# Reading a Helical Binder Against a Monooxygenase Surface

One phenylalanine stands out on the patch of protein considered here: an aromatic ring, held in a loop, with charged side chains for much of its company. The patch belongs to an antibiotic biosynthesis monooxygenase from Bacteroidota, and the chain shown may be only one domain of it.

Target sequence: MDNQNKFTIIYSFKIFDNKDIEFIQCWKELTELIYKFEGSYGSKLHKVNDNLFIAYAQWPNKDVFNQSGNNLPKTANSLRQKMRECCVEIKKEFEMNSIVIDLLSDKQYNDI

That ring is F16. Near it, a target helix carries R80, Q81, R84 and E85, with K74 on helical structure too. C87 sits in a loop, and a strand follows with V88, E89, I90, K91 and K92. The surface is therefore mixed: a little greasy, rich in positive charge, and dotted with two acids.

The binder is a minibinder of 64 residues. Its first two helices hold every position edited below.

Starting binder sequence: NRRIEQRAERIKLVTEILGYDNETMAQAADRLMTKEENGEITAEELIRKLRAILEKLKEKAAQQ

Computed backbone of the complex, before any changes:
Amino acid sequence: MDNQNKFTIIYSFKIFDNKDIEFIQCWKELTELIYKFEGSYGSKLHKVNDNLFIAYAQWPNKDVFNQSGNNLPKTANSLRQKMRECCVEIKKEFEMNSIVIDLLSDKQYNDI
Amino acid sequence: NRRIEQRAERIKLVTEILGYDNETMAQAADRLMTKEENGEITAEELIRKLRAILEKLKEKAAQQ
């Protein structure tokens, strides 16, 4: 029933020196609004170093992703601007289709 | 230098656009920046379109 491929995206964020904490906060708040209002399936943020972050985002399909930004509240404009000011560059690195294989665990095999 | 100059110009334009407190034009600017981040338009195309938004806002303000 829920084995449909999701539309997924990898974003990279190159961050100015000493802007990583502000970036994380703005990204978190904006991502929560996108989840609440734009129909995303959320996102995970990963730190490569203080100047580079990678986000993995999920959407039901490309059409929902392409229509994103139409339903955000007014506060999202200021928040996205603040996030962008932390970044040297924001780039969509990959568009992907989930193949519904998830072998992650919170526990090592012998601790189950 | 060109990437640094383009980034500075983008930030200046967006800051000015947001200063007009026009939700429709702010949303239009936000969508354009997302398109550039997604590779749909170039940085040069983004700057040109942001300038067009700012000019419309200036014209509207001058007519009031």
């Amino acid at each position: 029933m829920d084995n449909q491929n999701k539309f997924t995206i990898i974003y990279s964020f190159k961050i100015f020196d000493n802007k990583d904490i502000e970036f994380i906060q703005c990204w978190k708040e904006l991502t929560e609004l996108i989840y609440k209002f734009e129909g995303s399936y959320g996102s995970k943020l990963h730190k490569v170093n203080d100047n580079l972050f990678i986000a993995y985002a999920q959407w039901p399909n490309k059409d929902v992703f392409n229509q994103s930004g139409n339903n955000l509240p007014k506060t999202a404009n200021s928040l996205r601007q603040k996030m962008r000011e932390c970044c040297v560059e924001i780039k969509k690195e990959f568009e992907m289709n989930s193949i519904v294989i998830d072998l992650l665990s919170d526990k090592q095999y012998n601790d189950i | 230098n060109r990437r640094i100059e383009q980034r500075a110009e983008r930030i200046k334009l967006v800051t000015e656009i947001l200063g007009y407190d026009n939700e429709t034009m702010a949303q239009a600017a936000d969508r354009l920046m997302t398109k550039e981040e997604n590779g749909e338009i170039t940085a040069e195309e983004l700057i040109r379109k942001l300038r067009a938004i700012l000019e419309k806002l200036k014209e509207k303000a001058a007519q009031q």

The structures and the changes in binding described here are all computed; nothing has been measured. The template is the best design so far, and each step edits it. An edited design replaces the template only if it is predicted to bind better. The starting design has no reliably predicted placement on the target, so its contacts cannot be read at first.

1. Is M33R deleterious to binding of the target? Yes, it is predicted to be deleterious, and the template stays as it was. Position 33 is on the binder's second helix. Neither M33 nor R33 has a dependable placement, so no contact can be compared. One inference is that a new positive charge is unwelcome near a target surface rich in arginine and lysine.

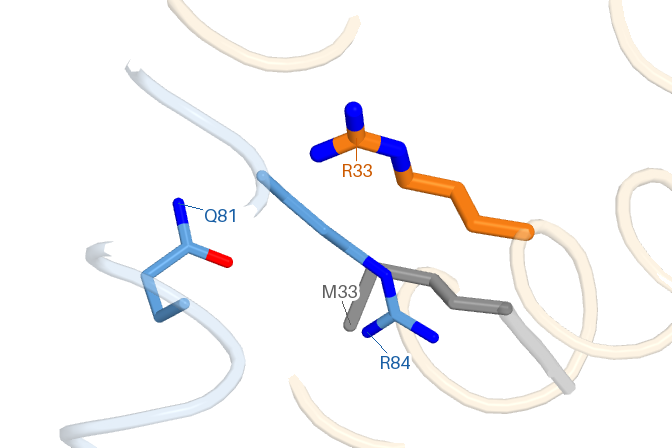
Close-up of M33R, with the old side chain in gray, the new one in orange and target residues Q81 and R84 in blue. Dashes in these pictures mark polar contacts in a single prediction; only those that persist from model to model count as bonds in the text.

2. Could you give a best estimate of whether L18F strengthens, weakens or preserves binding to the target? It preserves it, by this estimate, so the template is unchanged. Residue 18 is on the binder's first helix. L18 has no settled contact to compare, while F18 is modelled resting against the target's Q81. Both side chains are large and nonpolar, which may be why the exchange costs and gains little.

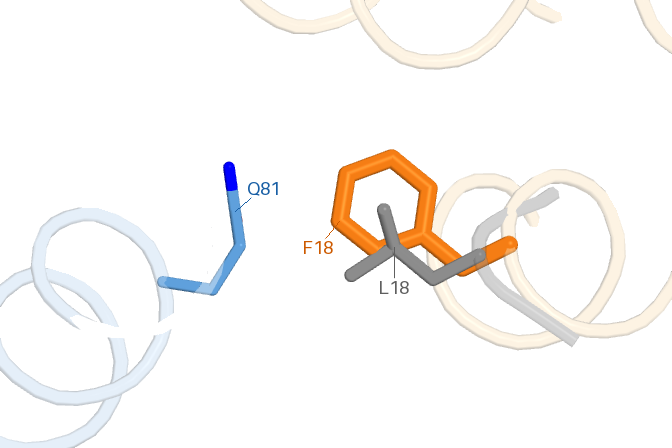
Close-up of L18F, with target residue Q81 drawn.

3. Should E37R be considered a gain-of-binding variant? No, it is predicted to lose binding, and the template is kept. This edit on the second helix swaps a negative side chain for a positive one. The placement is uncertain both before and after, so the contacts give no explanation. The reversal of charge does: an arginine is likely to be repelled where the target is mostly basic.

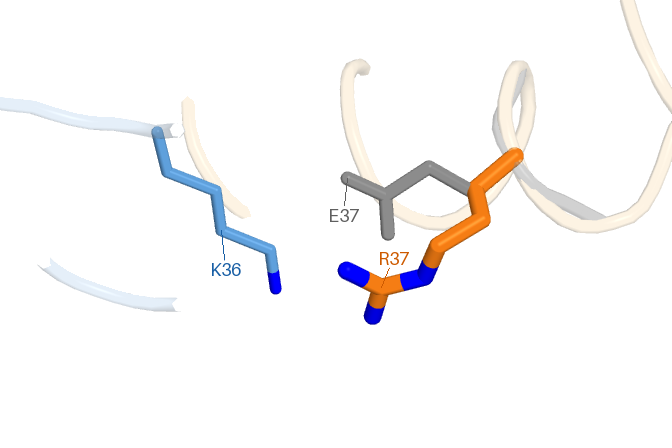
Close-up of E37R, with the old binder laid onto the new pose and target residue K36 drawn.

4. Suppose I11S and V14L were introduced into the binder together. What would happen to its binding? Probably little change at all, so the template carries on without them. Both positions are on the first helix. I11S replaces a greasy side chain with a small polar one, and V14L enlarges a greasy one. No contact is resolved for either position in either design, so the predictions don't show whether both edits are harmless or whether one offsets the other.

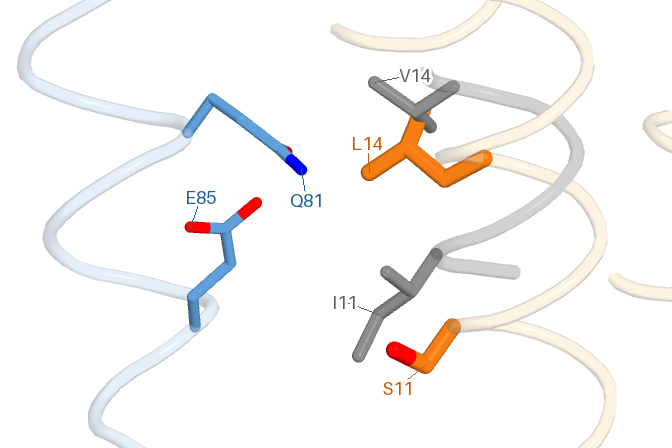
Close-up of I11S and V14L, with target residues Q81 and E85 drawn.

5. Is D30Q deleterious to binding of the target? Yes, deleterious, according to the prediction, and the template remains in place. D30 lies on the second helix, and the edit trades its negative charge for a longer, neutral amide. Neither version is placed with confidence. The likeliest reason is the lost charge, since an acid has more to offer a basic surface than a neutral side chain does.

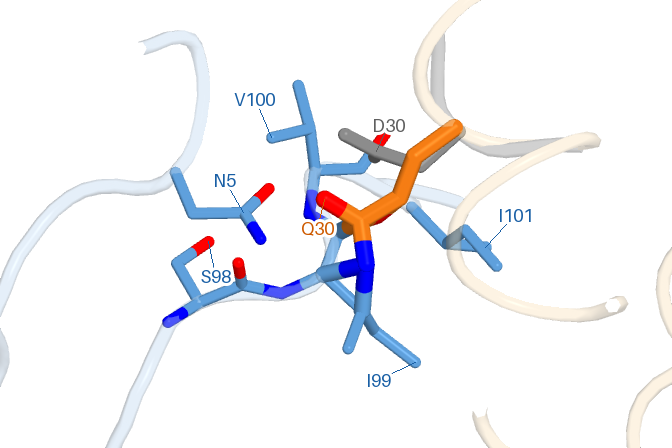
Close-up of D30Q, with the old binder laid onto the new pose and target residues N5, S98, I99, V100 and I101 drawn.

6. What is the best estimate for M33K: does it strengthen, weaken or preserve binding to the target? It weakens it, by this estimate, and the template does not change. This is the second basic residue tried at position 33, and the predicted direction is the same as for arginine. Contacts are again unresolved on both sides of the edit. The shared feature is the added positive charge, which remains the simplest inference.

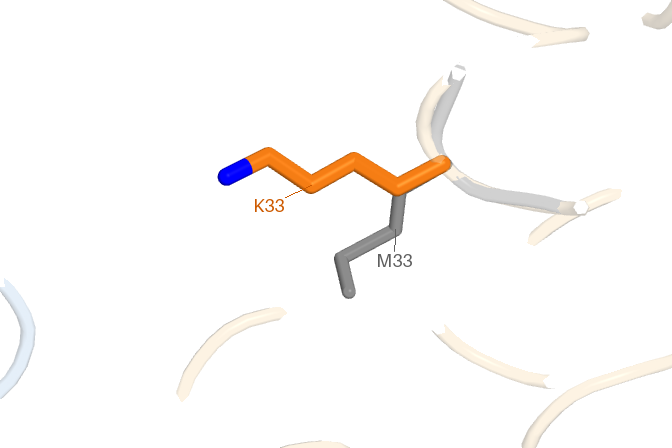
Close-up of M33K, with the old binder laid onto the new pose and no target residue close enough to be drawn.

7. Should R7K and E37D, made together, be considered a gain-of-binding variant? No, the pair is predicted to lose binding, and the template stands. R7K is on the first helix and E37D on the second. Each keeps its charge while changing the side chain's size or shape, so charge alone does not account for the loss. With no dependable contacts before or after, the cause stays open, and the blame cannot be divided between the two.

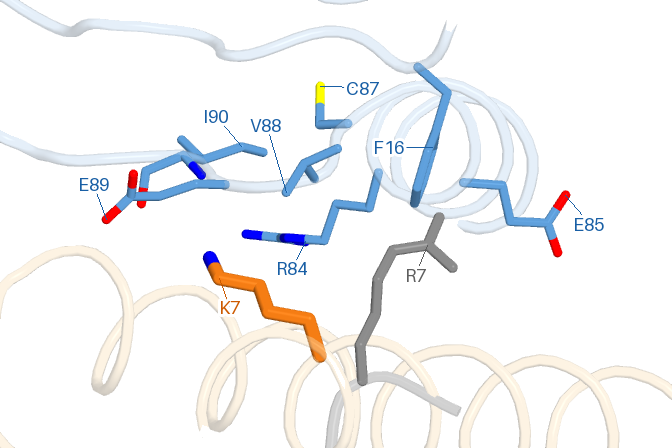
Close-up of R7K, with target residues F16, R84, E85, C87, V88, E89 and I90 drawn.

8. Suppose R7Q and E23D were introduced together. What would happen to binding? It would likely improve, and this design becomes the new template. The old contacts are unresolved, but the new ones can be read. On the first helix, Q7 lies against the target's F16 and V88, and its side chain hydrogen-bonds to the backbone of R84 and C87. On the second helix, D23 forms a salt bridge with the target's K74. A neutral amide probably sits more easily than an arginine beside R84, though the gain belongs to the pair.

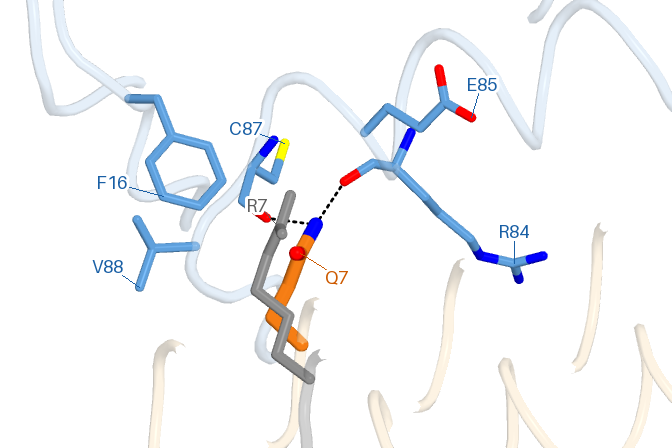
Close-up of R7Q, with target residues F16, R84, E85, C87 and V88 drawn.

9. Is the combination of Q7M and R31I deleterious to binding of the target? Yes, strongly so by prediction, and the template is retained. In the template, Q7 touches F16 and V88 and hydrogen-bonds to the backbone of R84 and C87, while R31, on the second helix, hydrogen-bonds to the target's N70. The replacements are both nonpolar, and neither has a dependable placement. Methionine and isoleucine side chains cannot supply those hydrogen bonds, a plausible reason for the large loss, but the two edits are not separated.

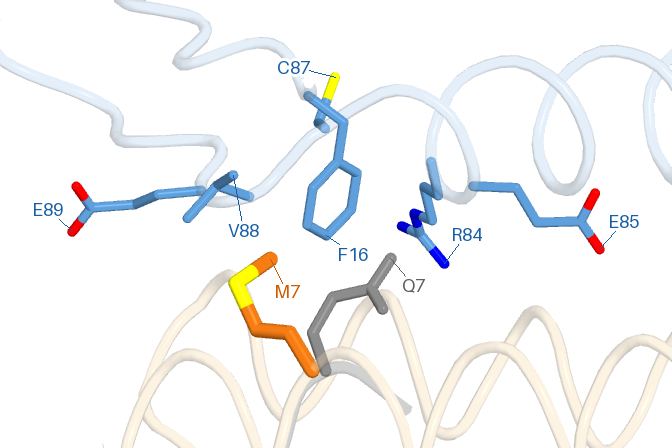
Close-up of Q7M, with target residues F16, R84, E85, C87, V88 and E89 drawn.

10. Would you estimate that E36K strengthens, weakens or preserves binding to the target? It weakens it, by this estimate, leaving the template as it was. E36 is on the second helix and has no steady contact with the target, so there is no particular bond to lose. K36 is not reliably placed either. The contacts therefore don't explain the result, although exchanging an acid for a base may be unfavorable near so many target lysines and arginines.

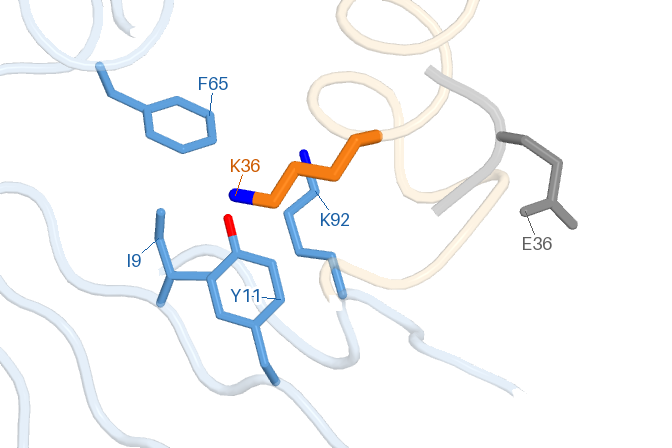
Close-up of E36K, with the variant laid onto the earlier design's pose and target residues I9, Y11, F65 and K92 drawn.

11. Should the pair I4V and T15R be considered a gain-of-binding variant? Yes, it is predicted to gain binding by a large margin, and it becomes the template. Both edits are on the first helix. I4 has no steady contact, whereas V4 rests on the target's F16 and V88. T15 hydrogen-bonds to Q81, whereas R15 forms a salt bridge with E85. The binder's R3 also no longer sits close to the target's K14, a pairing of like charges. An arginine suits the acid at E85, but the edits came together and share the credit.

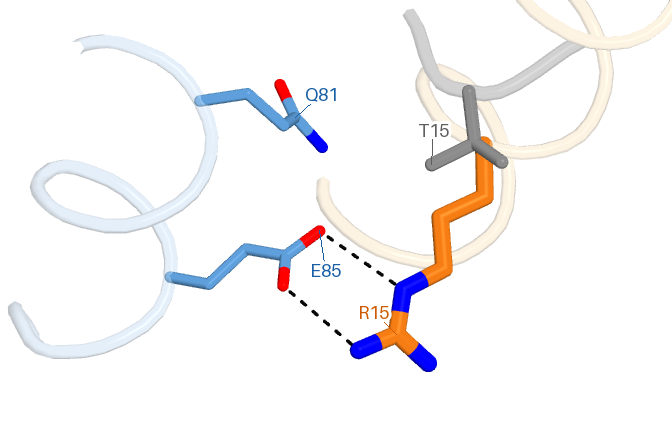
Close-up of T15R, with target residues Q81 and E85 drawn.

12. Suppose R3N and R15Y were introduced together. What would happen to binding? It would probably weaken, and by a great deal, so neither edit is carried forward. Both positions are on the first helix. In the template, R3 packs against V88 and E89 and forms a salt bridge with E89, while R15 has its salt bridge with E85. N3 and Y15 are not placed with confidence. Neither can replace a positive charge facing an acid, which probably contributes to the loss; the share due to each edit is unknown.

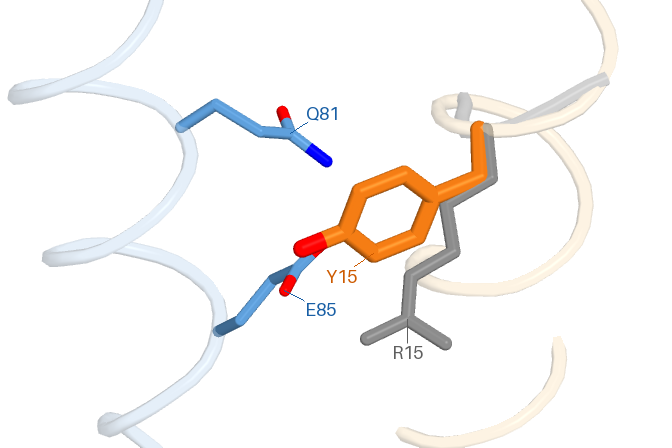
Close-up of R15Y, with the variant laid onto the earlier design's pose and target residues Q81 and E85 drawn.

13. Is A8L deleterious to binding of the target? No; it is predicted to be advantageous, and it joins the template. A8 sits on the first helix without a steady target contact. L8 reaches the target's F16 and packs against it. The larger nonpolar side chain probably covers more of the exposed ring. As the only edit in this step, it can take the predicted gain by itself.

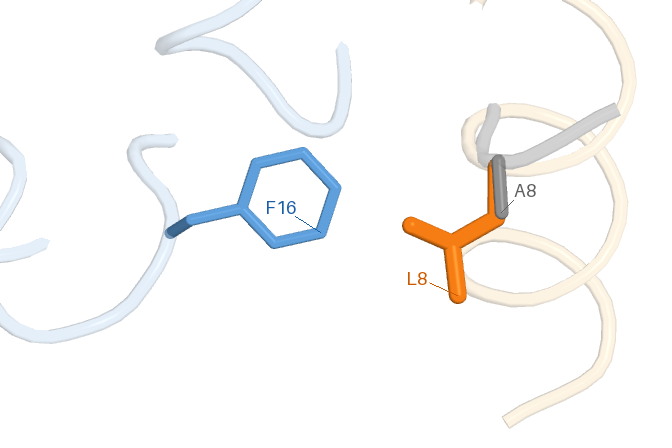
Close-up of A8L, with target residue F16 drawn.

14. What is the best estimate for V14G with Q27D: is binding strengthened, weakened or preserved? Weakened, by this estimate, and the template is left alone. V14, on the first helix, and Q27, on the second, have no steady target contact. Afterwards G14 only grazes Q81, and D27 only grazes N77. Elsewhere, I11 gains a hydrogen bond from its backbone to Q81, and L18 packs on N77. Against that, R3 and V4 lose their packing on V88, and R3 comes close to the like-charged K14. Those losses fit the weaker prediction, but this step cannot say which edit causes them.

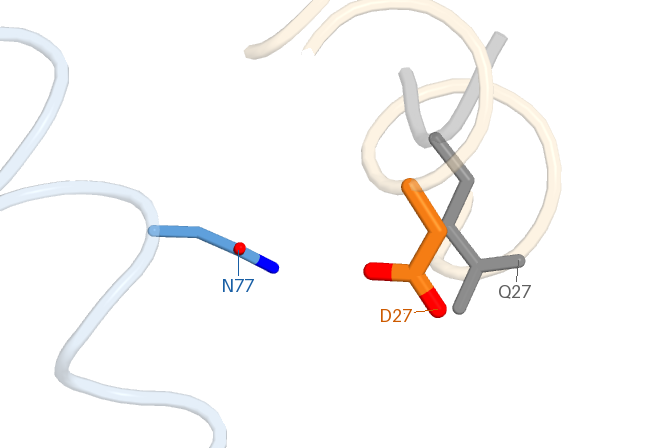
Close-up of Q27D, with target residue N77 drawn.

15. Should Q27D together with D30N be considered a gain-of-binding variant? No, binding is predicted to be neutral, and the template persists. Position 27 has no steady contact before or after. D30 forms salt bridges with the target's R80 and R84, while N30 keeps only a hydrogen bond to R84. That surviving polar contact may soften the loss of charge, although the neutral result describes the pair and not D30N alone.

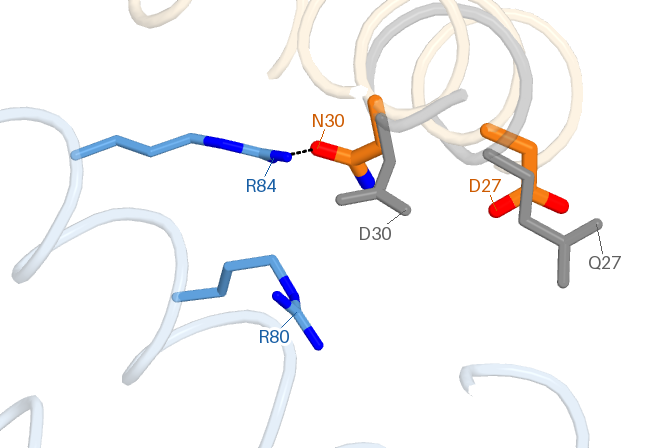
Close-up of D30N and Q27D, with target residues R80 and R84 drawn.

16. Suppose Q27D and E36K were introduced together. What would happen to binding? It would probably weaken greatly, so the template is not replaced. Both are on the second helix, and their own contacts are marginal: D27 grazes N77, and position 36 goes from brushing I90 to brushing E89 and I90. The larger changes are on the first helix. V4 loses V88, and Q7 loses both its packing on F16 and its hydrogen bond to the backbone of R84. R10 gains a side-chain hydrogen bond to that backbone, but R3 moves close to K14. The damage seems to lie in this wider shift rather than at the edited positions.

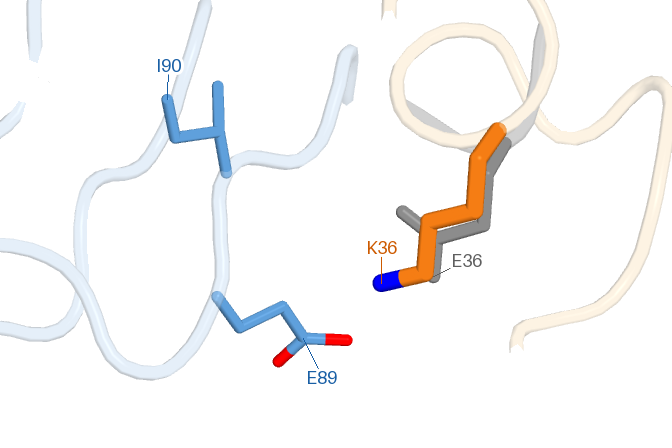
Close-up of E36K, with target residues E89 and I90 drawn.

17. Is Q27D, on its own, deleterious to binding of the target? No, it is predicted to be neutral, and the template is unaltered. Neither Q27 nor D27 has a steady contact with the target, which fits the lack of effect. The result also helps with the earlier pairs: it suggests that their losses come from V14G and E36K, or from how those edits combine with Q27D, rather than from Q27D alone.

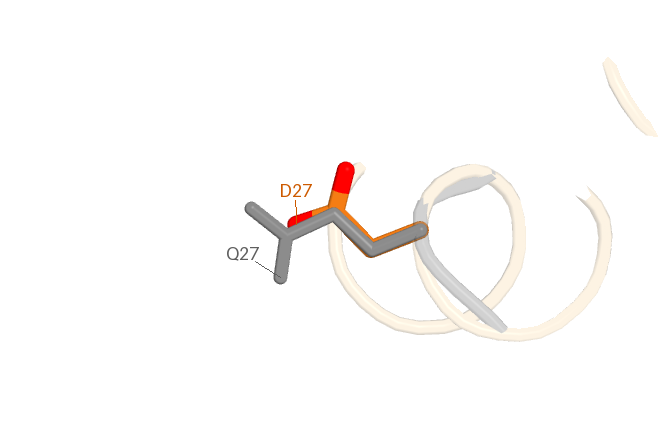
Close-up of Q27D, with no target residue close enough to be drawn.

18. Could you estimate whether N38D strengthens, weakens or preserves binding to the target? It preserves it, by this estimate, so N38 stays in the template. On the second helix, N38 packs on the target's K92. D38 keeps that packing and adds a salt bridge with the same lysine. The opposite charges suit each other, yet no gain is predicted, and the contacts do not show why. An extra salt bridge is not automatically an improvement.

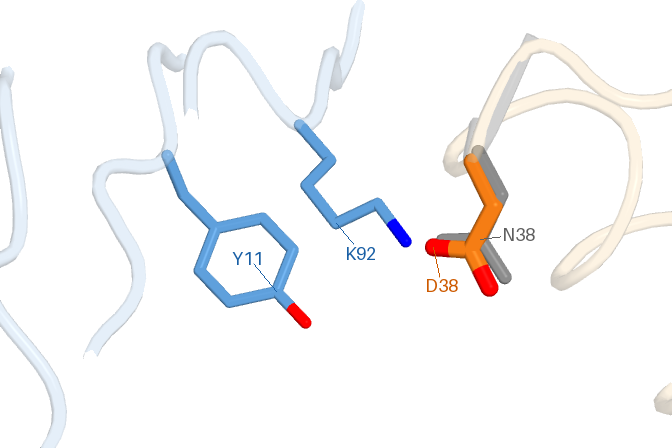
Close-up of N38D, with target residues Y11 and K92 drawn.

19. Should D23M with E37F be considered a gain-of-binding variant? No, it is predicted to lose binding heavily, and the template holds. Both edits are on the second helix. D23 has its salt bridge with K74. E37 forms one with R84, packs on I90 and shares a backbone-to-backbone hydrogen bond with K92. M23 and F37 have no dependable placement. Both replacements are uncharged and cannot form those salt bridges, a likely part of the loss, though the edits are not tested apart.

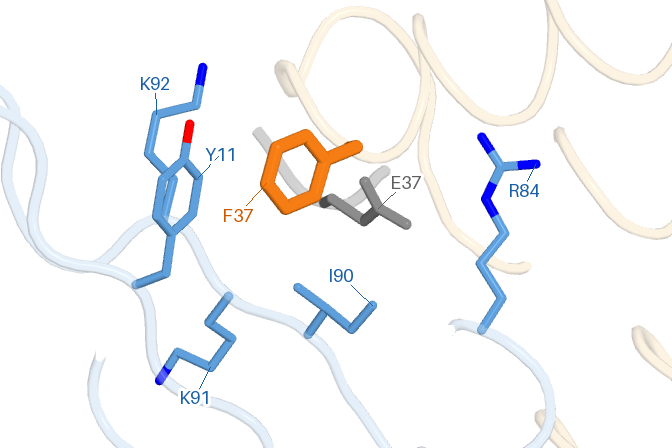
Close-up of E37F, with target residues Y11, R84, I90, K91 and K92 drawn.

The overall best is the design reached with A8L. Relative to the start it carries I4V, R7Q, A8L, T15R and E23D. It is predicted to bind far better than the starting design, and its placement on the target is now predicted with confidence.

Final binder sequence: NRRVEQQLERIKLVREILGYDNDTMAQAADRLMTKEENGEITAEELIRKLRAILEKLKEKAAQQ

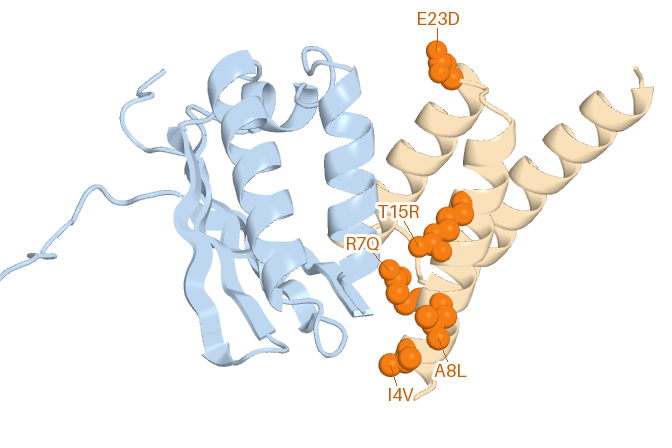
The whole final complex, with the target in pale blue, the binder in pale orange and the side chains that differ from the start shown as orange spheres.

What does this target want from a binder? The predictions favor a first helix that combines modest greasy side chains with well-placed polar ones. V4 packs on V88, and L8 covers F16; of these, only L8 has its benefit isolated. Position 7 favors glutamine, which touches F16, C87 and V88 and hydrogen-bonds to the backbone of R84 and C87. Lysine and methionine there both accompany predicted losses, though always beside a second edit. R3 and R15 answer the acids E89 and E85, and losing both arginines together is predicted to be costly. I11 and L18 add packing on E85 and Q81, and phenylalanine seems tolerable at 18, at least in the early template.

The second helix is favored when it brings acids to the target's basic residues: D23 to K74, D30 to R80 and R84, and E37 to R84. The support is firmest for E37 over arginine and D30 over glutamine, each tested alone. Asparagine at 30 looks tolerable alongside Q27D. M33 packs on R84, and both basic replacements there are predicted to weaken binding. T34 adds a hydrogen bond to R84 but is never varied. N38 packs on K92 and does about as well as aspartate.

The main thing to avoid is positive charge on the second helix, where arginine or lysine at 33, arginine at 37 and lysine at 36 are each predicted to hurt. Arginine is favored only where it can meet an acid, as on the first helix. It is also wise to look beyond the edited residue, because some of the predicted losses come with disturbed contacts elsewhere, especially those of V4 and Q7.